The target was the phosphatase PP2A regulatory subunit A/splicing factor 3B subunit 1-like HEAT repeat domain-containing protein.

Target sequence: MVANQLYELCEAVGPEPTRAELVPAYVRLLRDNEAEVRIAAAGKVTKFCRILSPDLAIQHTLPCVKELSSDSSQHVRSALASVIMGMALVLGKEATIEQLLPIFLSLLKDEFPDVRLNIISKLDQVN

Starting nanobody, numbered sequentially along the chain: EVQLVESGGGLVQPGGSLRLSCAASGFPAVYSVESWVRQAPGKGLEWIGRINSEGSTEYNPSLKSLVTISRDNSKNTLYLQMNSLRAEDTATYYCAKLVLLAIRKSKRVILDIYWGQGTTVTVSS

Predicted complex (target, then binder):
Amino acid sequence: MVANQLYELCEAVGPEPTRAELVPAYVRLLRDNEAEVRIAAAGKVTKFCRILSPDLAIQHTLPCVKELSSDSSQHVRSALASVIMGMALVLGKEATIEQLLPIFLSLLKDEFPDVRLNIISKLDQVN
Amino acid sequence: EVQLVESGGGLVQPGGSLRLSCAASGFPAVYSVESWVRQAPGKGLEWIGRINSEGSTEYNPSLKSLVTISRDNSKNTLYLQMNSLRAEDTATYYCAKLVLLAIRKSKRVILDIYWGQGTTVTVSS
């Protein structure tokens, strides 16, 4: 019973330990000076949001996601593009429409094909 | 390979006390949150409390007067002290460890939760 009970355990653990312990540390990784660290953290951001819950993710991670969508590194933006559709499922309809959709559209218009392709490939998986 | 192994469960009379242990092995010294969670027969998981890497504790308000979480870093062991036990405290008790690790050499981020097999506590006359 070691793997894949993450979501249930997070609900049982409660938001206080996660908010008090992991939020500042993970946010620092999303804002790290090194792009390779930001790439790695962006790639796990949907998993982190599942740990937090919709309300906590909206409050603490979504501002960082907005920053990453304008990151100077195309590779950071590409990593974000690969996971942003999964965040919509976690954050819920209202936050998706108001906050994720503008970010999503920005990535669709990104200067680099890698970013645009990652967004487009994920559209085929969503209905 | 990482492991969490709980011990110290058993039969105890109402009003008694019990100390559970959770021995951790194979974990790097990283930022983490260690928790105790219990599951009574036929019921869902109930969070008991947690201790962070800096020793700060937080408890479920309904259990706060019964329990104390501590850690011995030299033994890599987490403890749950339970006092004034009642029949309703009969449950399987689990430790869990949430790990966040950034490995800058390999430029990887690890975010995982591990937990042990559980130890059973029965409070009965």

All structures and binding outcomes were computed, and none was confirmed by experiment.

## Round 1: V33E

The CDR1 mutation V33E was predicted to weaken binding greatly, leaving the starting design as the running best. Binder Val33 had only grazed target Glu21, and the variant could not be placed reliably. Repulsion between the two carboxylates was a plausible cause.

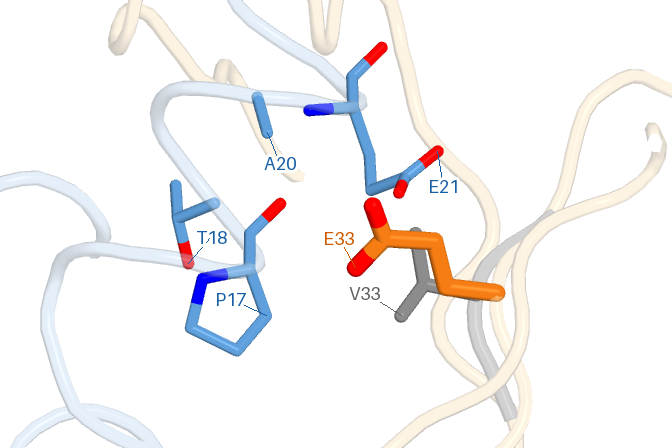
V33E overlaid on the earlier pose near target Thr18 and Glu21, with the old side chain gray, the new one orange and target residues blue. Throughout, dashed lines are the polar contacts of just the one model drawn; a bond that most other predictions lack is treated as absent in the text.

## Round 2: R104H

With R104H in CDR3, the modelled interface deteriorated sharply. Binder Arg104 had formed a salt bridge with target Asp32. The variant's pose was uncertain, but histidine, shorter and mostly neutral, probably could not sustain that pairing.

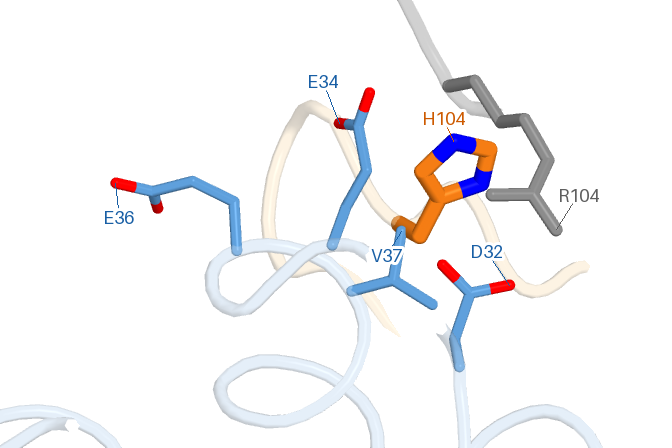
R104H overlaid on the earlier pose beside target Asp32 and Glu34.

## Round 3: L98E

The CDR3 variant L98E was far inferior by the score. Binder Leu98 had rested against target Leu22 and Ile51, and no dependable pose remained after the mutation. Burying a charge among these hydrophobic side chains was probably costly.

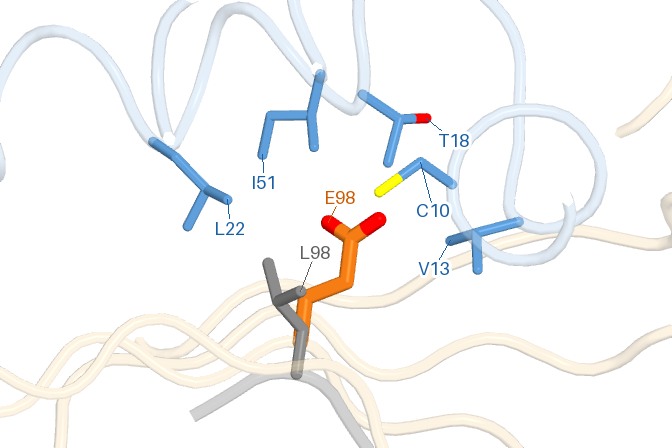
L98E among target Val13, Leu22 and Ile51.

## Round 4: Y31K and L100W

Together, Y31K in CDR1 and L100W in CDR3 were predicted to weaken binding severely. Binder Tyr31 had hydrogen-bonded to target Glu21 and touched Leu22, while binder Leu100 had nestled among target Leu22, Ala25, Tyr26 and Leu29. No clear binding mode emerged; losing the ring at 31 or crowding the site at 100 could each have contributed.

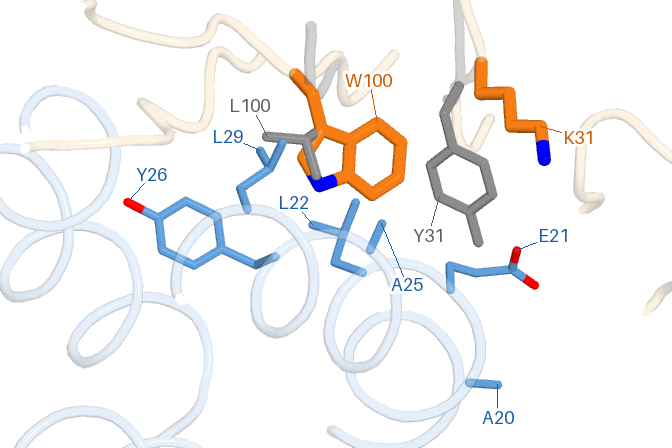
Y31K and L100W overlaid on the earlier pose near target Glu21, Leu22, Tyr26 and Leu29.

## Round 5: V33R and D112W

A variant combining V33R with D112W in CDR3 was predicted to bind much more weakly. Its placement was unreliable. It removed the salt bridge from binder Asp112 to target Lys47 and introduced a long side chain near target Glu21, and these effects could not be separated.

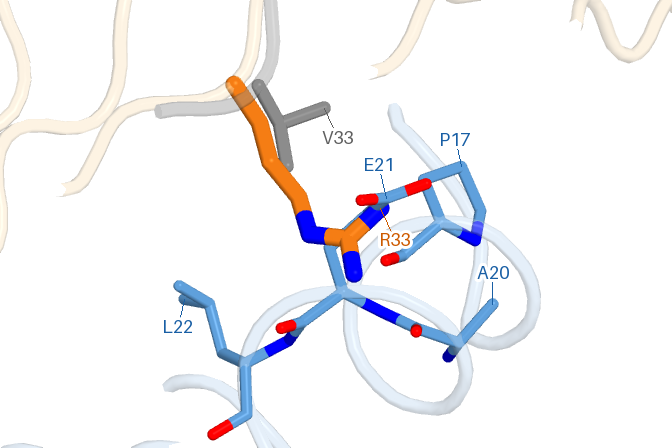
V33R overlaid on the earlier pose near target Pro17 and Glu21.

## Round 6: V30I and K107R

With V30I in CDR1 and K107R in CDR3, the modelled interface improved, and both entered the running best. Binder Ile30 reached target Leu29, whereas valine had made no persistent contact. Binder Arg107 kept lysine's packing against target Glu36 and added a salt bridge to it. Either addition could explain the gain.

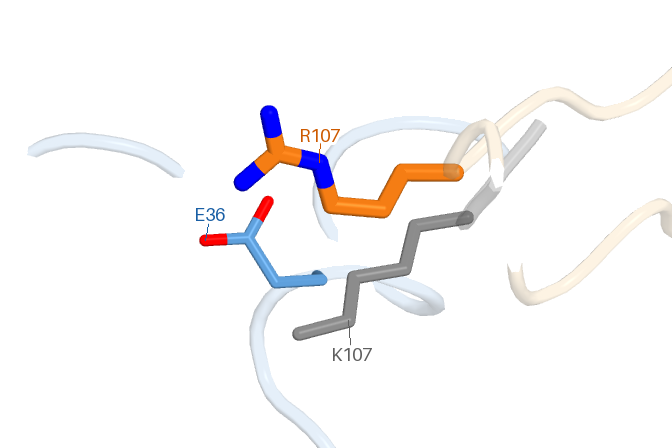
K107R beside target Glu36.

## Round 7: R50N and L100V

Pairing R50N in CDR2 with L100V gave a design far inferior by the score. Binder Asn50 hydrogen-bonded to target Thr18 and the Val13 backbone, but arginine's salt bridge to target Glu21 was gone. Binder Val100 only skimmed target Ala25, Tyr26 and Leu29, where leucine had packed. The new hydrogen bonds apparently could not offset these losses.

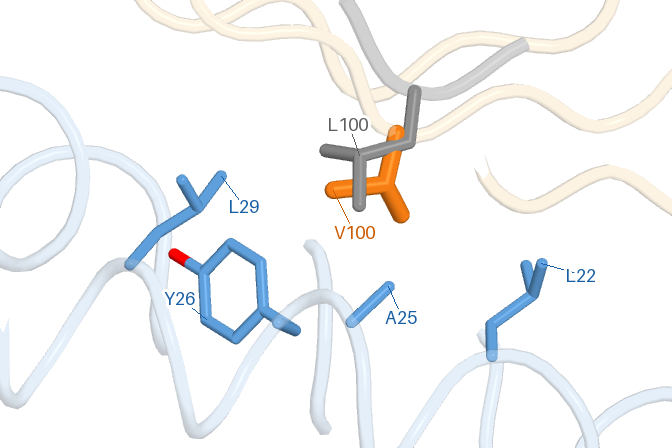
L100V facing target Leu22, Ala25, Tyr26 and Leu29.

## Round 8: S35R, L98G and R104N

The combination of S35R in CDR1, L98G and R104N was predicted to weaken binding greatly. Binder Ser35 had hydrogen-bonded to the target Val13 backbone, binder Leu98 had contacted target Val13, Leu22 and Ile51, and binder Arg104 had paired with target Asp32 and Glu34. The variant lacked a credible pose, and any of the three mutations might have been responsible.

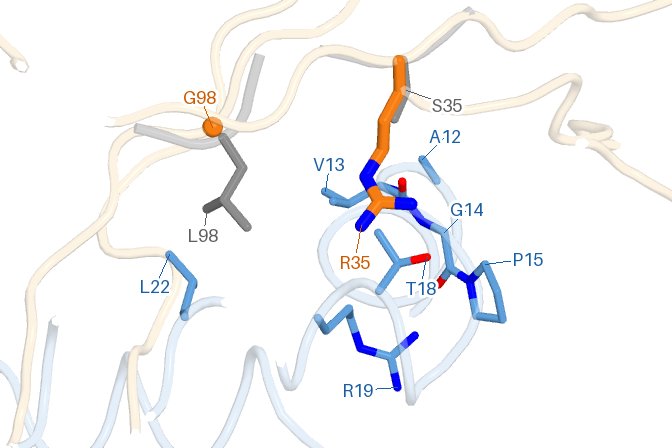
S35R and L98G overlaid on the earlier pose around target Val13, Thr18 and Leu22.

## Round 9: I30V, R104K and D112E

The modelled interface deteriorated markedly with I30V, R104K and D112E. The replaced binder residues had engaged target Leu29, the Asp32/Glu34 pair and Lys47, respectively. Although every charge was conserved, the pose became uncertain, suggesting that side-chain length or shape mattered at one or more of these positions.

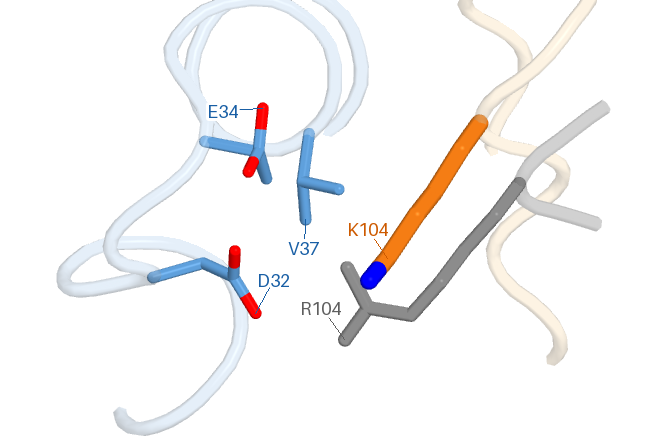
R104K near target Asp32, Glu34 and Val37.

## Round 10: L98Y

The L98Y variant was predicted to bind far more weakly. Binder Leu98 had fitted between target Val13, Leu22 and Ile51, whereas the variant could not be positioned with confidence. A rigid ring with a polar hydroxyl probably suited this aliphatic site poorly.

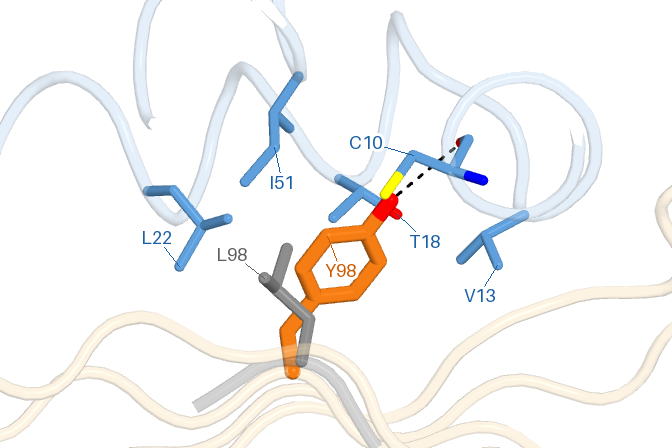
L98Y among target Val13, Leu22 and Ile51.

## Round 11: Y31F

Y31F was predicted to strengthen binding and was carried forward. Binder Phe31 gave up the hydrogen bond to target Glu21 but still lay against Glu21 and Leu22, and now also Ala25. Binder Leu98 lost contact with target Leu22. Ring packing at position 31 thus appeared to matter more than the hydroxyl.

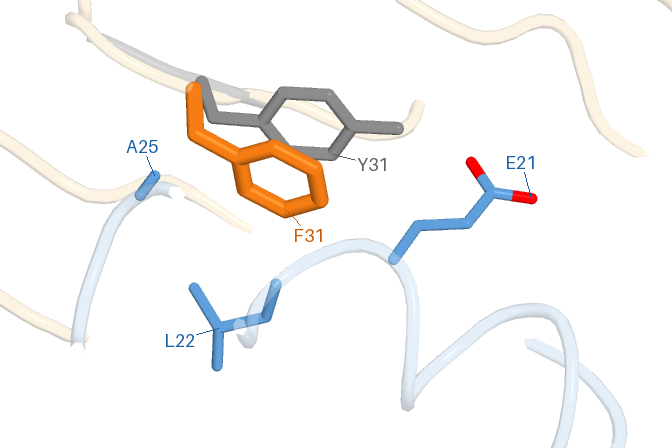
Y31F against target Glu21, Leu22 and Ala25.

## Round 12: R107G

By the score, R107G was far inferior to the running best. Binder Arg107 had lain against target Glu36, and the glycine variant had no trustworthy pose. Lost packing, lost positive charge or a more flexible CDR3 may have contributed.

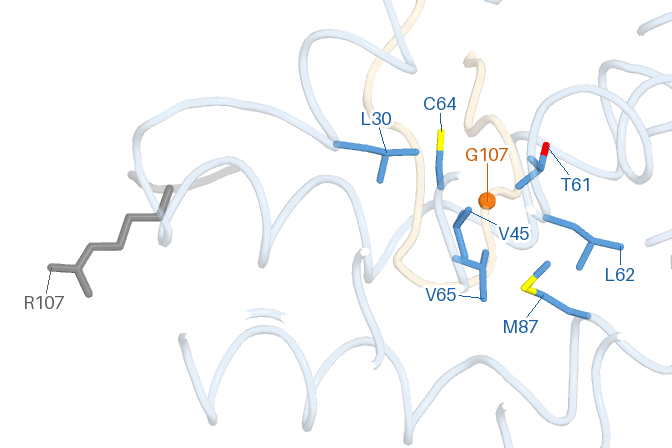
R107G overlaid on the earlier pose, with target residues including Leu30, Val45 and Leu62.

## Round 13: A102L, R107K and R108T

The design carrying A102L, R107K and R108T, all in CDR3, was predicted to bind more tightly and became the running best. Binder Leu102 packed against target Val37, whereas alanine had merely brushed target Leu29. Binder Lys107 stayed against target Glu36 and formed a salt bridge with Glu34. Binder position 108 lost a marginal contact with target Ala40. The added packing and charge pairing were plausible contributors, but neither was isolated.

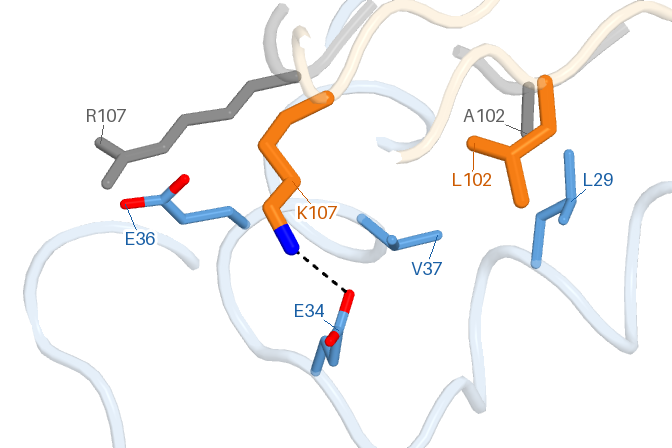
A102L and R107K near target Leu29, Glu34, Glu36 and Val37.

## Round 14: R50N and L102G

R50N with L102G was predicted to weaken binding substantially. Binder Asn50 again traded the salt bridge to target Glu21 for hydrogen bonds to Thr18 and the Val13 backbone, while binder Ser35 and Trp47 lost their own bonds to that backbone. Binder Gly102 no longer reached target Val37. Both R50N variants pointed to a role for the salt bridge, although each carried a second mutation.

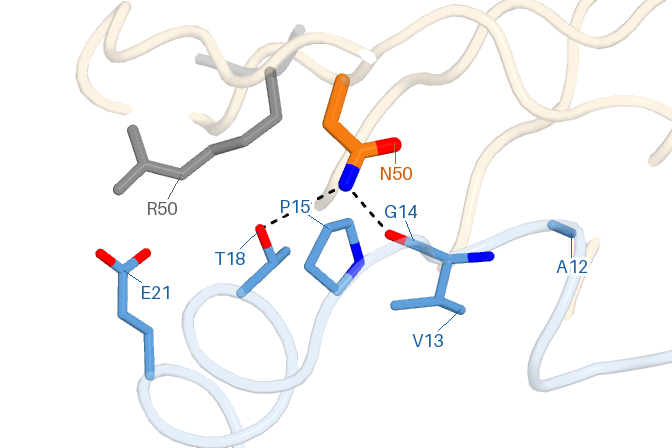
R50N near target Val13, Thr18 and Glu21.

## Round 15: F31V and S35W

After F31V and S35W, the modelled interface deteriorated greatly. Binder Val31 retained target Leu22 but lost Glu21 and Ala25. Binder Trp35 touched target Val13 without serine's hydrogen bond to its backbone. Binder Leu98, Leu100 and Leu111 also lost contacts, suggesting that the size changes disturbed neighbouring packing.

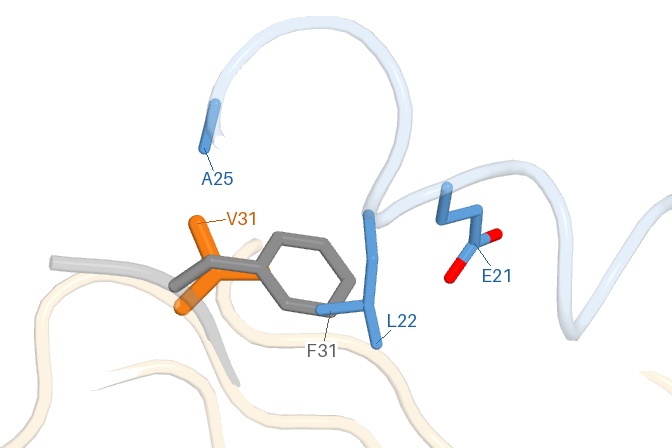
F31V facing target Glu21, Leu22 and Ala25.

## Round 16: I30V, F31W and K107E

The variant with I30V, F31W and K107E was predicted to bind more weakly. Binder Val30 lost target Leu29, whereas binder Trp31 preserved phenylalanine's contacts. Binder Glu107 forfeited the salt bridge to target Glu34 and brought a negative charge close to Glu36. Positions 30 and 107 therefore seemed the likelier causes.

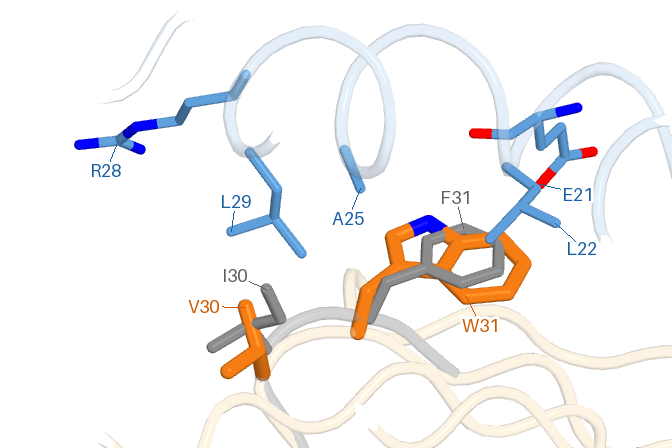
I30V and F31W near target Glu21, Leu22, Ala25 and Leu29.

## Round 17: L98Y and K107Y

Combining L98Y and K107Y made the design far inferior by the score. Binder Tyr98 still touched target Val13 and Ile51, so its contacts did not explain the decline, although L98Y alone had fared badly in round 10. Binder Tyr107 lay against target Glu36 and Val37 but lacked the salt bridge to Glu34, a possible further cost.

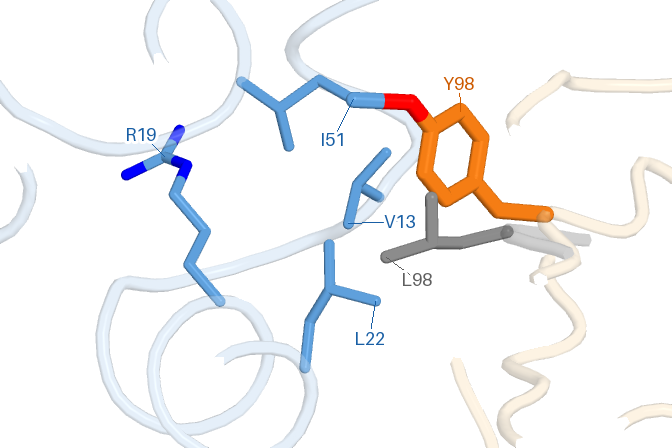
L98Y near target Val13, Arg19, Leu22 and Ile51.

## Round 18: D112W

D112W alone was predicted to weaken binding and was not retained. Binder Trp112 packed against target Lys47, where aspartate had formed a salt bridge. Nonpolar contact apparently did not compensate for the charge pair.

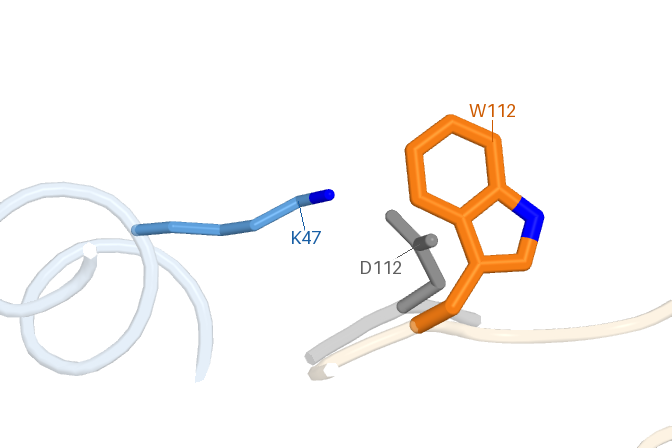
D112W beside target Lys47.

## Final design and interface preferences

The best design came from round 13. It differed from the start by V30I, Y31F, A102L and R108T, had a confidently modelled interface, and was predicted to bind far more tightly.

Final sequence: EVQLVESGGGLVQPGGSLRLSCAASGFPAIFSVESWVRQAPGKGLEWIGRINSEGSTEYNPSLKSLVTISRDNSKNTLYLQMNSLRAEDTATYYCAKLVLLLIRKSKTVILDIYWGQGTTVTVSS

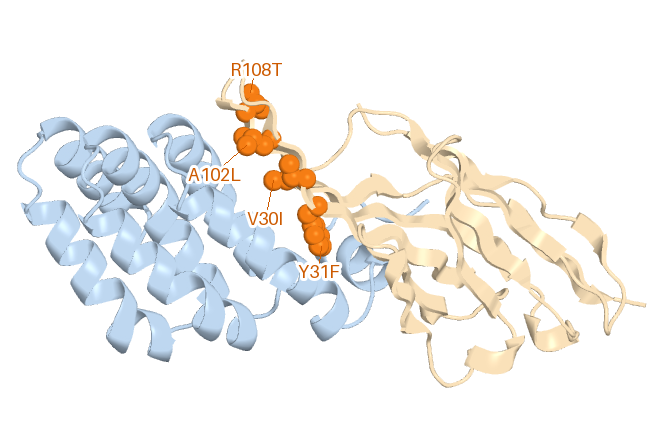
The final complex, with the target pale blue, the binder pale orange and side chains that differ from the start as orange spheres.

The predictions favored a closely fitted hydrophobic core. Binder Leu98, Leu100, Val109 and Leu111 covered a surface including target Val13, Leu22, Tyr26, Leu29 and Ile51. Phenylalanine was preferred at binder position 31, while Ile30 and Leu102 extended the packing, although their benefit appeared only in combinations. Binder Ser35 and Trp47 hydrogen-bonded to the target Val13 backbone, and binder Ile113 and Trp115, which were never varied, covered target Leu9.

Around this core, the predictions favored complementary charges on the binder: Arg50 for target Glu21, Arg104 for target Asp32 and Glu34, lysine or arginine at 107 for target Glu34 and Glu36, and Asp112 for target Lys47. Single mutations argued against glutamate at binder position 33, glutamate or tyrosine at 98, histidine at 104, glycine at 107 and tryptophan at 112. Combined mutations also suggested avoiding bulky residues at 35, asparagine at 50, a larger or smaller side chain at 100 and a negative charge at 107.